Researcher: The target has a loop phenylalanine with another close by on a strand. The protein is a type II toxin-antitoxin system HicB family antitoxin from Chloroflexota, possibly just one domain of it.

Target sequence: MKLYNIRLNLEWDEASQTYSVTSPDVPEMFTFGRNLAEIQRNVQEAVELLLEVLDERGETRPVALQPFESTELMLPVPA

Starting nanobody: QVQLVESGGGLVQAGGSLRLSCAASGITISNAIIGWYRQAPGKERELVAGIAVFIGATYYADSVKGRFTISRDNAKNTVYLQMNSLKPEDTAVYYCAALVLGPPRGYYWGQGTQVTVSS

Backbone model:
Amino acid sequence: MKLYNIRLNLEWDEASQTYSVTSPDVPEMFTFGRNLAEIQRNVQEAVELLLEVLDERGETRPVALQPFESTELMLPVPA
Amino acid sequence: QVQLVESGGGLVQAGGSLRLSCAASGITISNAIIGWYRQAPGKERELVAGIAVFIGATYYADSVKGRFTISRDNAKNTVYLQMNSLKPEDTAVYYCAALVLGPPRGYYWGQGTQVTVSS
Repeated sequence: MKLYNIRLNLEWDEASQTYSVTSPDVPEMFTFGRNLAEIQRNVQEAVELLLEVLDERGETRPVALQPFESTELMLPVPA
Repeated sequence: QVQLVESGGGLVQAGGSLRLSCAASGITISNAIIGWYRQAPGKERELVAGIAVFIGATYYADSVKGRFTISRDNAKNTVYLQMNSLKPEDTAVYYCAALVLGPPRGYYWGQGTQVTVSS
């Protein structure tokens, strides 16, 4: 399975009742989500759009956005 | 064609204020996640503040919390960054960027505006 492995910083935003989502590995990424499933979906969509732009410009992908194959996963589970 | 135009940069003394504007054309900001980024010489570009206009969500980096405020004017299709209590370490080129998931789908950047804070 091909995966991207990026770190996410989550910060709760009281006004919108969502988490803001940023990444030290992908400084251009900024998105939001109410729960882990939304965060994962929105991050995937933002990353896909960023990669499309980088590819169109012929720019090198950040290391964290170069896919790797794995048979193991680390899955965060909400408490 | 999408265009983001930053303005409002300049030279200011430490402790002073500036207000940056990001005027958008070719997109409607209500469909966008808008971020202000900055890049100082020799440093990587960093996200400073952001707004998801549709849901009203905002984000601030720890280094600017309490000093910077992001806002929008939908009628002018413009996003603002009010920068108060400026410090020399805030000196950078400031860029606005828009992540647009609807038409026209894309990730768009402005040209940048210089902010210089003297001690």

How do they meet, numbering sequentially along each chain?

Modeller: Every structure and verdict here comes from computation, not measurement. That loop residue is the target's F30, and its neighbour is F32. The binder's I33, L47, A52, I55 and Y59 cover the patch they form. Binder Y37 and Y107 hydrogen-bond to the backbone of target E28, while CDR3 lies against a target helix bearing E45, A46, L49, L50 and E52.

Researcher: Take this nanobody as the baseline, with every swap made on the binder. What is the net effect of L101Y in CDR3?

Modeller: No net effect is predicted. Leucine rests against target E45, and tyrosine does the same, so the ring finds no new partner in this variant.

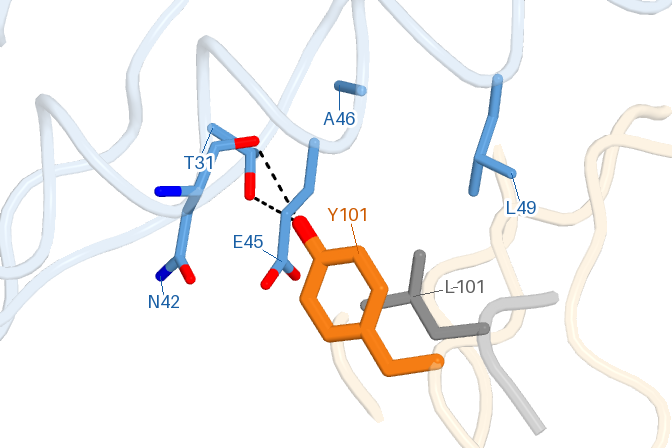
L101Y beside target T31, N42, E45, A46 and L49, with the old side chain gray, the new one orange and target residues blue. Each close-up shows one of several predicted models, with close polar atoms joined by dashes; only those that persist from model to model count as bonds in the text.

Researcher: Gain, loss or no change from T58P in CDR2?

Modeller: No change is expected. Threonine and proline both just graze target D13, and the backbone seems to tolerate proline's stiffness here.

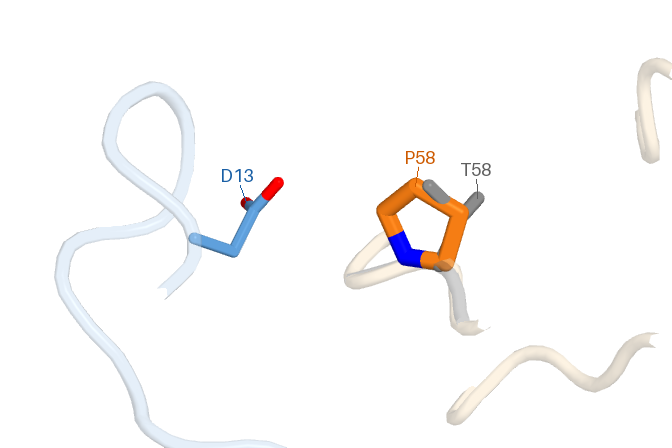
T58P with target D13.

Researcher: Is Y107P in CDR3 worth it?

Modeller: Probably not; binding is predicted to fall. Tyrosine hydrogen-bonds to the backbone of target E28 and lies against E28 and L50. The proline variant has no reliable modelled arrangement. Proline lacks the ring's reach and the hydroxyl, and may also distort the loop.

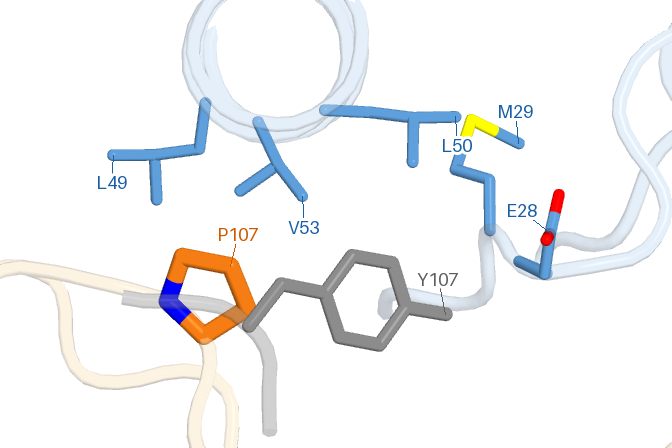
Y107P with target E28, M29, L49, L50 and V53.

Researcher: Is I51L in CDR2 an upgrade or a downgrade?

Modeller: Neither; the prediction is a sideways move. Both isomers only skim target F30, so moving the branch changes little at the interface.

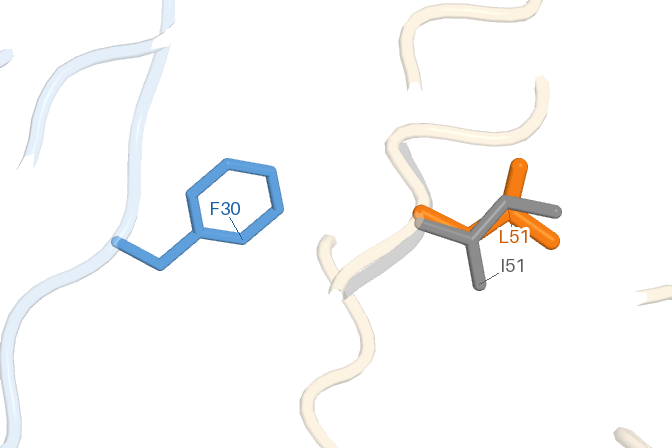
I51L with target F30.

Researcher: In your view, is G56K in CDR2 a gain or a loss?

Modeller: Seemingly a wash in predicted binding. Glycine brushes target S16, and lysine brushes D13 too. A positive charge could suit that aspartate, but no salt bridge appears.

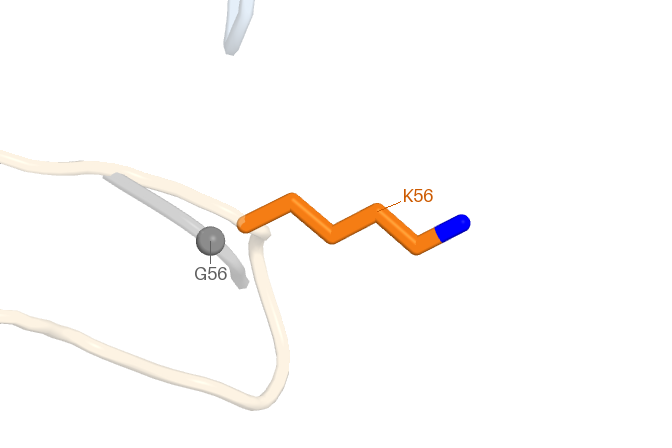
G56K, with no target residue near enough to draw.

Researcher: Which way does I51V shift affinity?

Modeller: Neither way; computed affinity holds about steady. Isoleucine skims target F30, and the smaller valine skims F30 and F32. These contacts are probably too faint to matter.

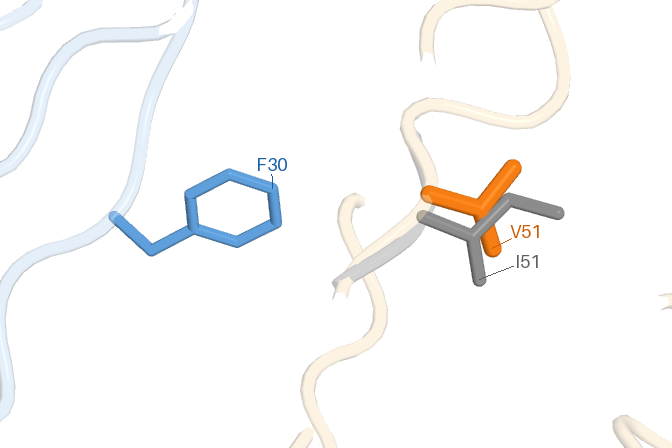
I51V with target F30.

Researcher: What is the net effect of G50E in CDR2?

Modeller: A large predicted loss. Glycine sits just within reach of target F30, and with glutamate the complex can no longer be placed with confidence. The likely reason is that glycine leaves room for the target's aromatic patch, whereas glutamate pushes bulk and charge against it.

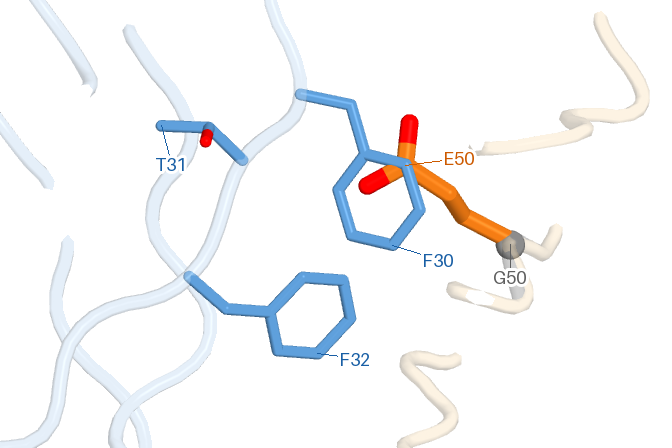
G50E laid onto the baseline's pose, with target F30, T31 and F32.

Researcher: Gain, loss or no change from T58M?

Modeller: No change in modelled binding. Threonine grazes target D13, and the longer methionine also grazes S20, without settling against either. As with proline, this looks like a tolerant edge position.

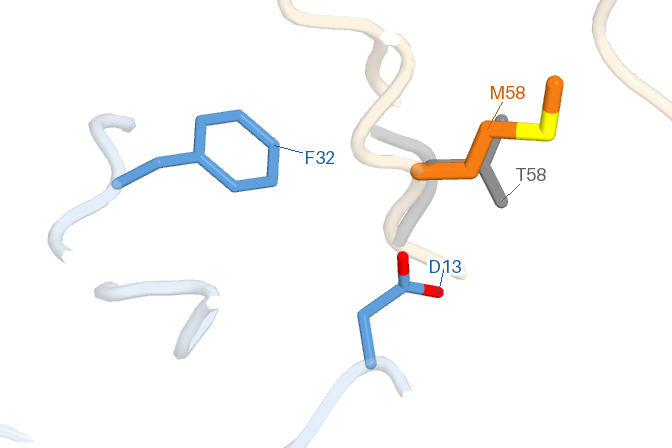
T58M with target D13 and F32.

Researcher: Is I34V in CDR1 worth making?

Modeller: Not for binding; no change is expected. Either residue makes only marginal contact with target F30. Binder R105 picks up a salt bridge to target E45, but with no evident benefit.

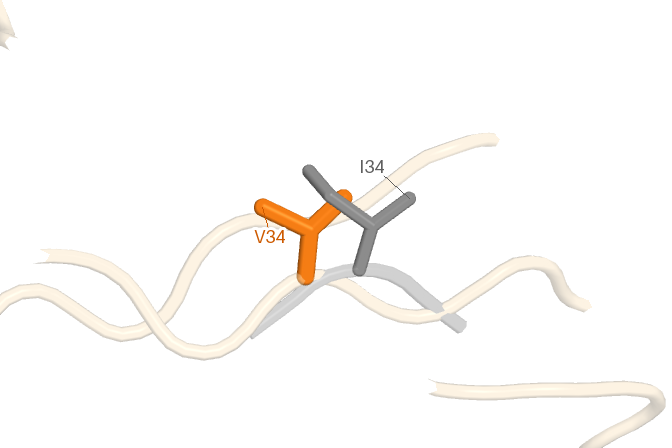
I34V, with no target residue close enough to show.

Researcher: And its neighbour, I33V: upgrade or downgrade?

Modeller: A sideways move, by prediction. Isoleucine lies against target F30, T31 and F32. Valine gives up T31 but keeps both rings, which suggests that they are the more important partners.

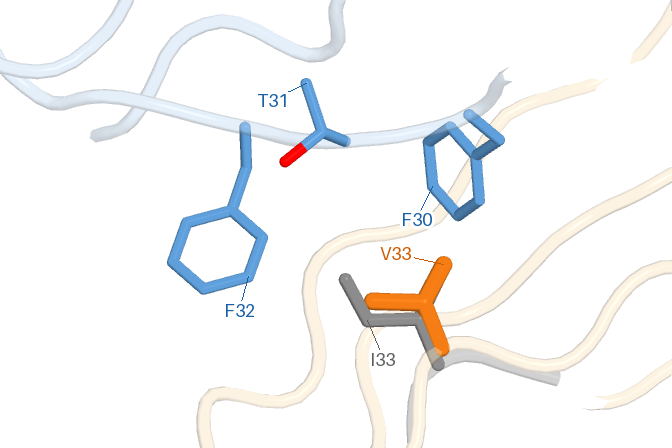
I33V with target F30, T31 and F32.

Researcher: Do you see V100E in CDR3 as a gain or a loss?

Modeller: Seemingly neither, as computed. Valine and glutamate both hardly reach target L49. The charge probably stays in solvent, where it costs little.

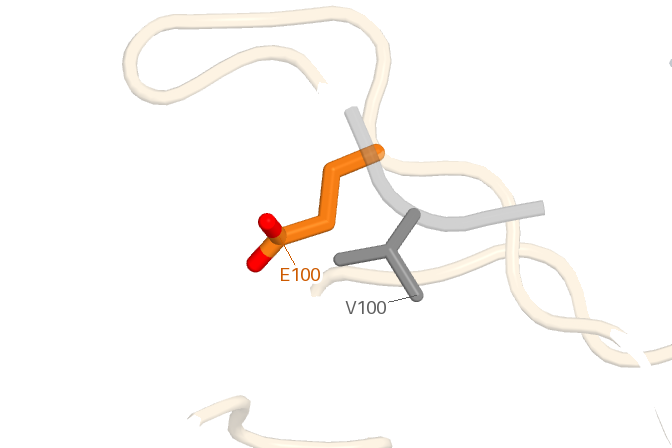
V100E, with no target residue within drawing range.

Researcher: In which direction does L99W in CDR3 move affinity?

Modeller: Sharply upward in the prediction, and this variant becomes the baseline. Leucine touches only the target helix, at A46 and L49. Tryptophan keeps A46, trades L49 for L50 and extends to E28 and M29 in the target's loop. Its broad indole seems to fill the space between loop and helix. The gain comes even though binder Y107 loses its bond to the E28 backbone and binder W109 leaves E28.

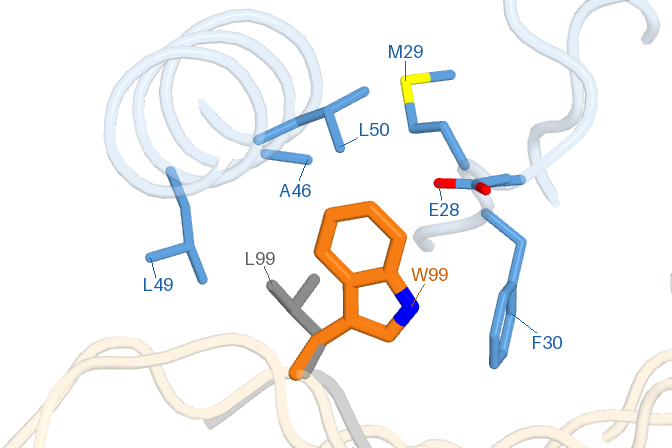
L99W with target E28, M29, F30, A46, L49 and L50.

Researcher: On that baseline, what is the net effect of I51F?

Modeller: A net loss in predicted binding. Isoleucine now skims target F30 and F32, and phenylalanine only F30. Binder W99 gains target L49 and Y107 regains its E28 backbone bond, so the contacts don't explain the drop. Since leucine and valine are tolerated, the ring may be too bulky for the nanobody's own packing.

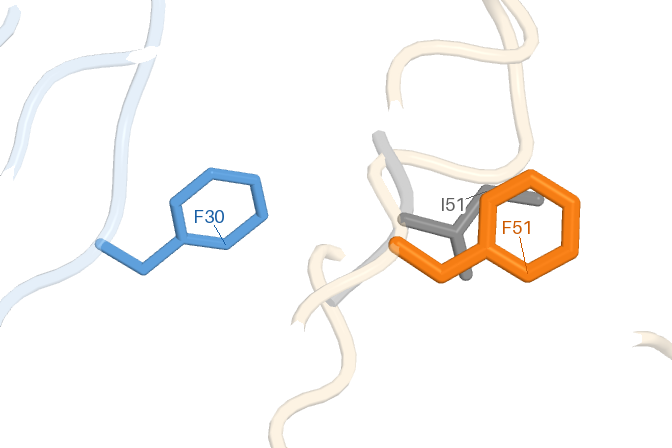
I51F with target F30.

Researcher: Gain, loss or no change from G56S?

Modeller: No change is predicted. Like lysine, serine adds only a passing touch of target D13 to glycine's faint contact with S16.

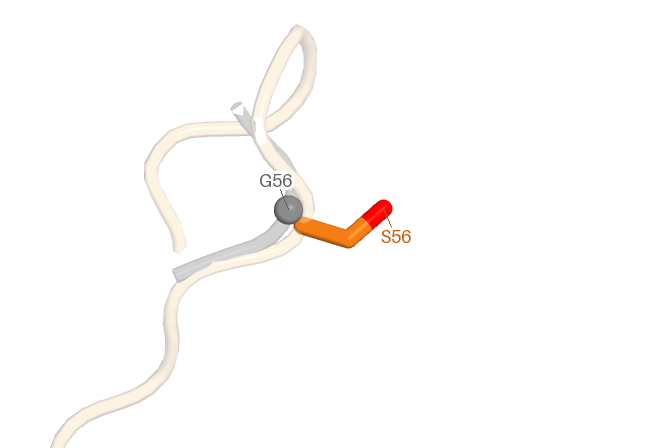
G56S, with no target residue near enough to appear.

Researcher: Is A52K in CDR2 worth it?

Modeller: Probably, yes. A gain is predicted, and the swap joins W99 in the baseline. Alanine and lysine both rest on target F32, but lysine offers a long hydrocarbon stem and a positive tip, either of which can suit an aromatic ring. Binder Y59 also meets F32 now, and binder R45 forms a salt bridge with target E28. Any of these could contribute.

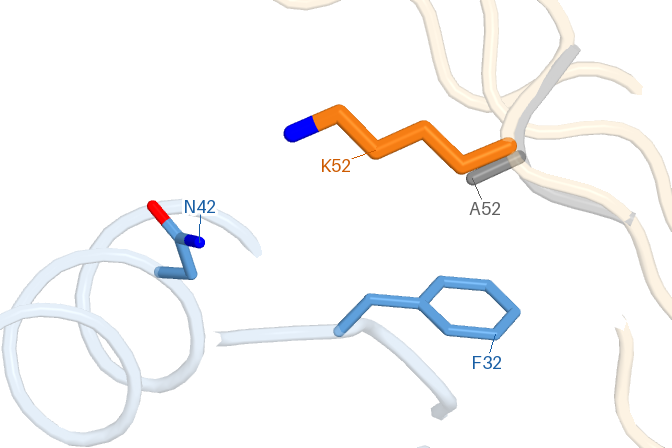
A52K with target F32 and N42.

Researcher: Is W99F an upgrade or a downgrade?

Modeller: A predicted downgrade, so tryptophan stays. It spans target E28, M29, A46 and L50, whereas phenylalanine lies only against L49. Binder Y107 also loses a hydrogen bond to E28. Being aromatic is apparently not enough: like leucine, the smaller ring falls short of the target's loop.

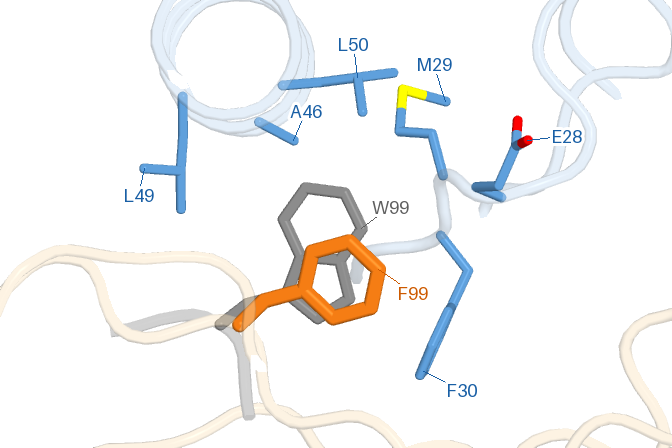
W99F with target E28, M29, F30, A46, L49 and L50.

Researcher: With W99 and K52 in place, is L101Y a gain or a loss?

Modeller: Seemingly a gain in modelled binding, and it enters the baseline. Leucine here contacts target E45 and L49, and tyrosine covers A46 as well, although binder I33 lets go of target T31 and W99 of E28. The same swap is neutral in the starting design, so the intervening changes may position CDR3 to lay the ring along the helix. Which of them matters is unresolved.

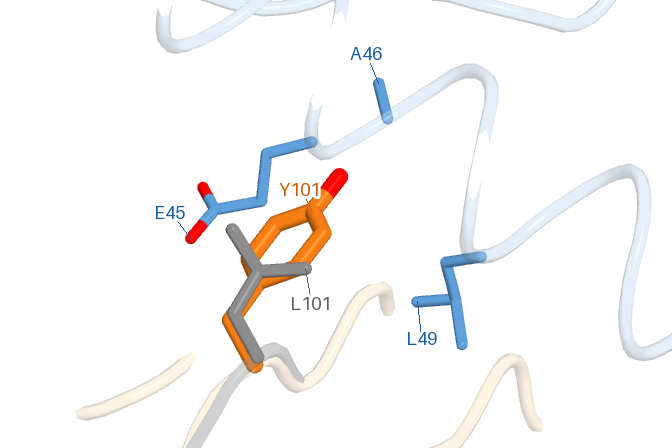
L101Y with target E45, A46 and L49.

Researcher: Which way does Y101D shift affinity?

Modeller: Steeply downward, by prediction, so tyrosine stays. Its packing against target E45, A46 and L49 disappears, and aspartate puts a negative charge beside E45. Binder Y107 also loses its hydrogen bond and packing with target E28. New contacts from binder I33, Y37 and W99, to target T31, F30 and L49 respectively, don't compensate. Lost coverage and repulsion probably both contribute.

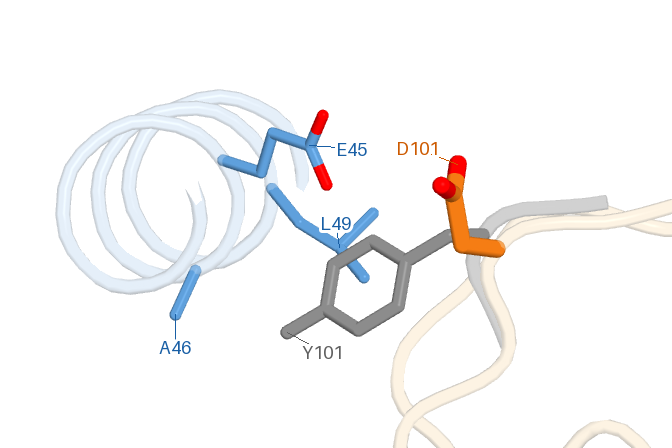
Y101D with target E45, A46 and L49.

Researcher: Which design comes out best overall?

Modeller: The one carrying A52K, L99W and L101Y. It is predicted to bind far better than the start, with a confidently modelled interface.

Final sequence: QVQLVESGGGLVQAGGSLRLSCAASGITISNAIIGWYRQAPGKERELVAGIKVFIGATYYADSVKGRFTISRDNAKNTVYLQMNSLKPEDTAVYYCAAWVYGPPRGYYWGQGTQVTVSS

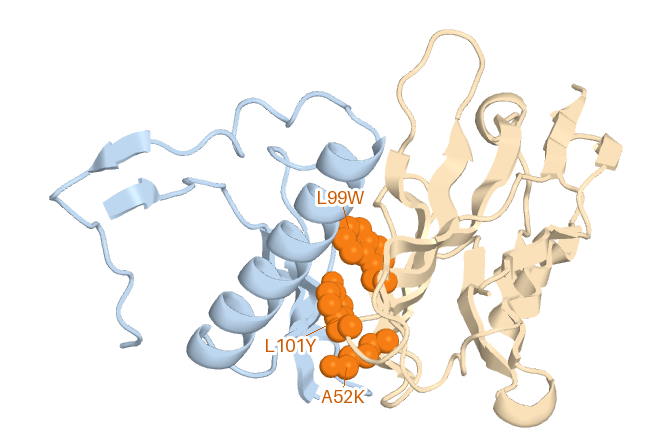
The whole final complex, with the target pale blue, the binder pale orange and side chains that differ from the start as orange spheres.

Researcher: So what does this target want from a binder?

Modeller: The predictions favor large aromatics in CDR3: tryptophan at 99 to span target M29, A46 and L50, tyrosine at 107 to hydrogen-bond with E28 and cover the helix, and, in the improved background, tyrosine at 101 along E45, A46 and L49.

Over target F30 and F32, they favor isoleucine or valine at binder 33, lysine over alanine at 52, and the room glycine leaves at 50. Binder L47, A57 and Y59 complete that cover, Y37 bonds to the target's E28 backbone, and R45, K65 and R105 pair with target E28, E11 and E52 respectively, though no variant tests these positions.

Binder positions 34, 56, 58 and 100 look indifferent to the swaps tried. The predictions argue against glutamate at 50, phenylalanine at 51, a smaller side chain at 99, proline at 107, and an acid at 101, next to the target's E45.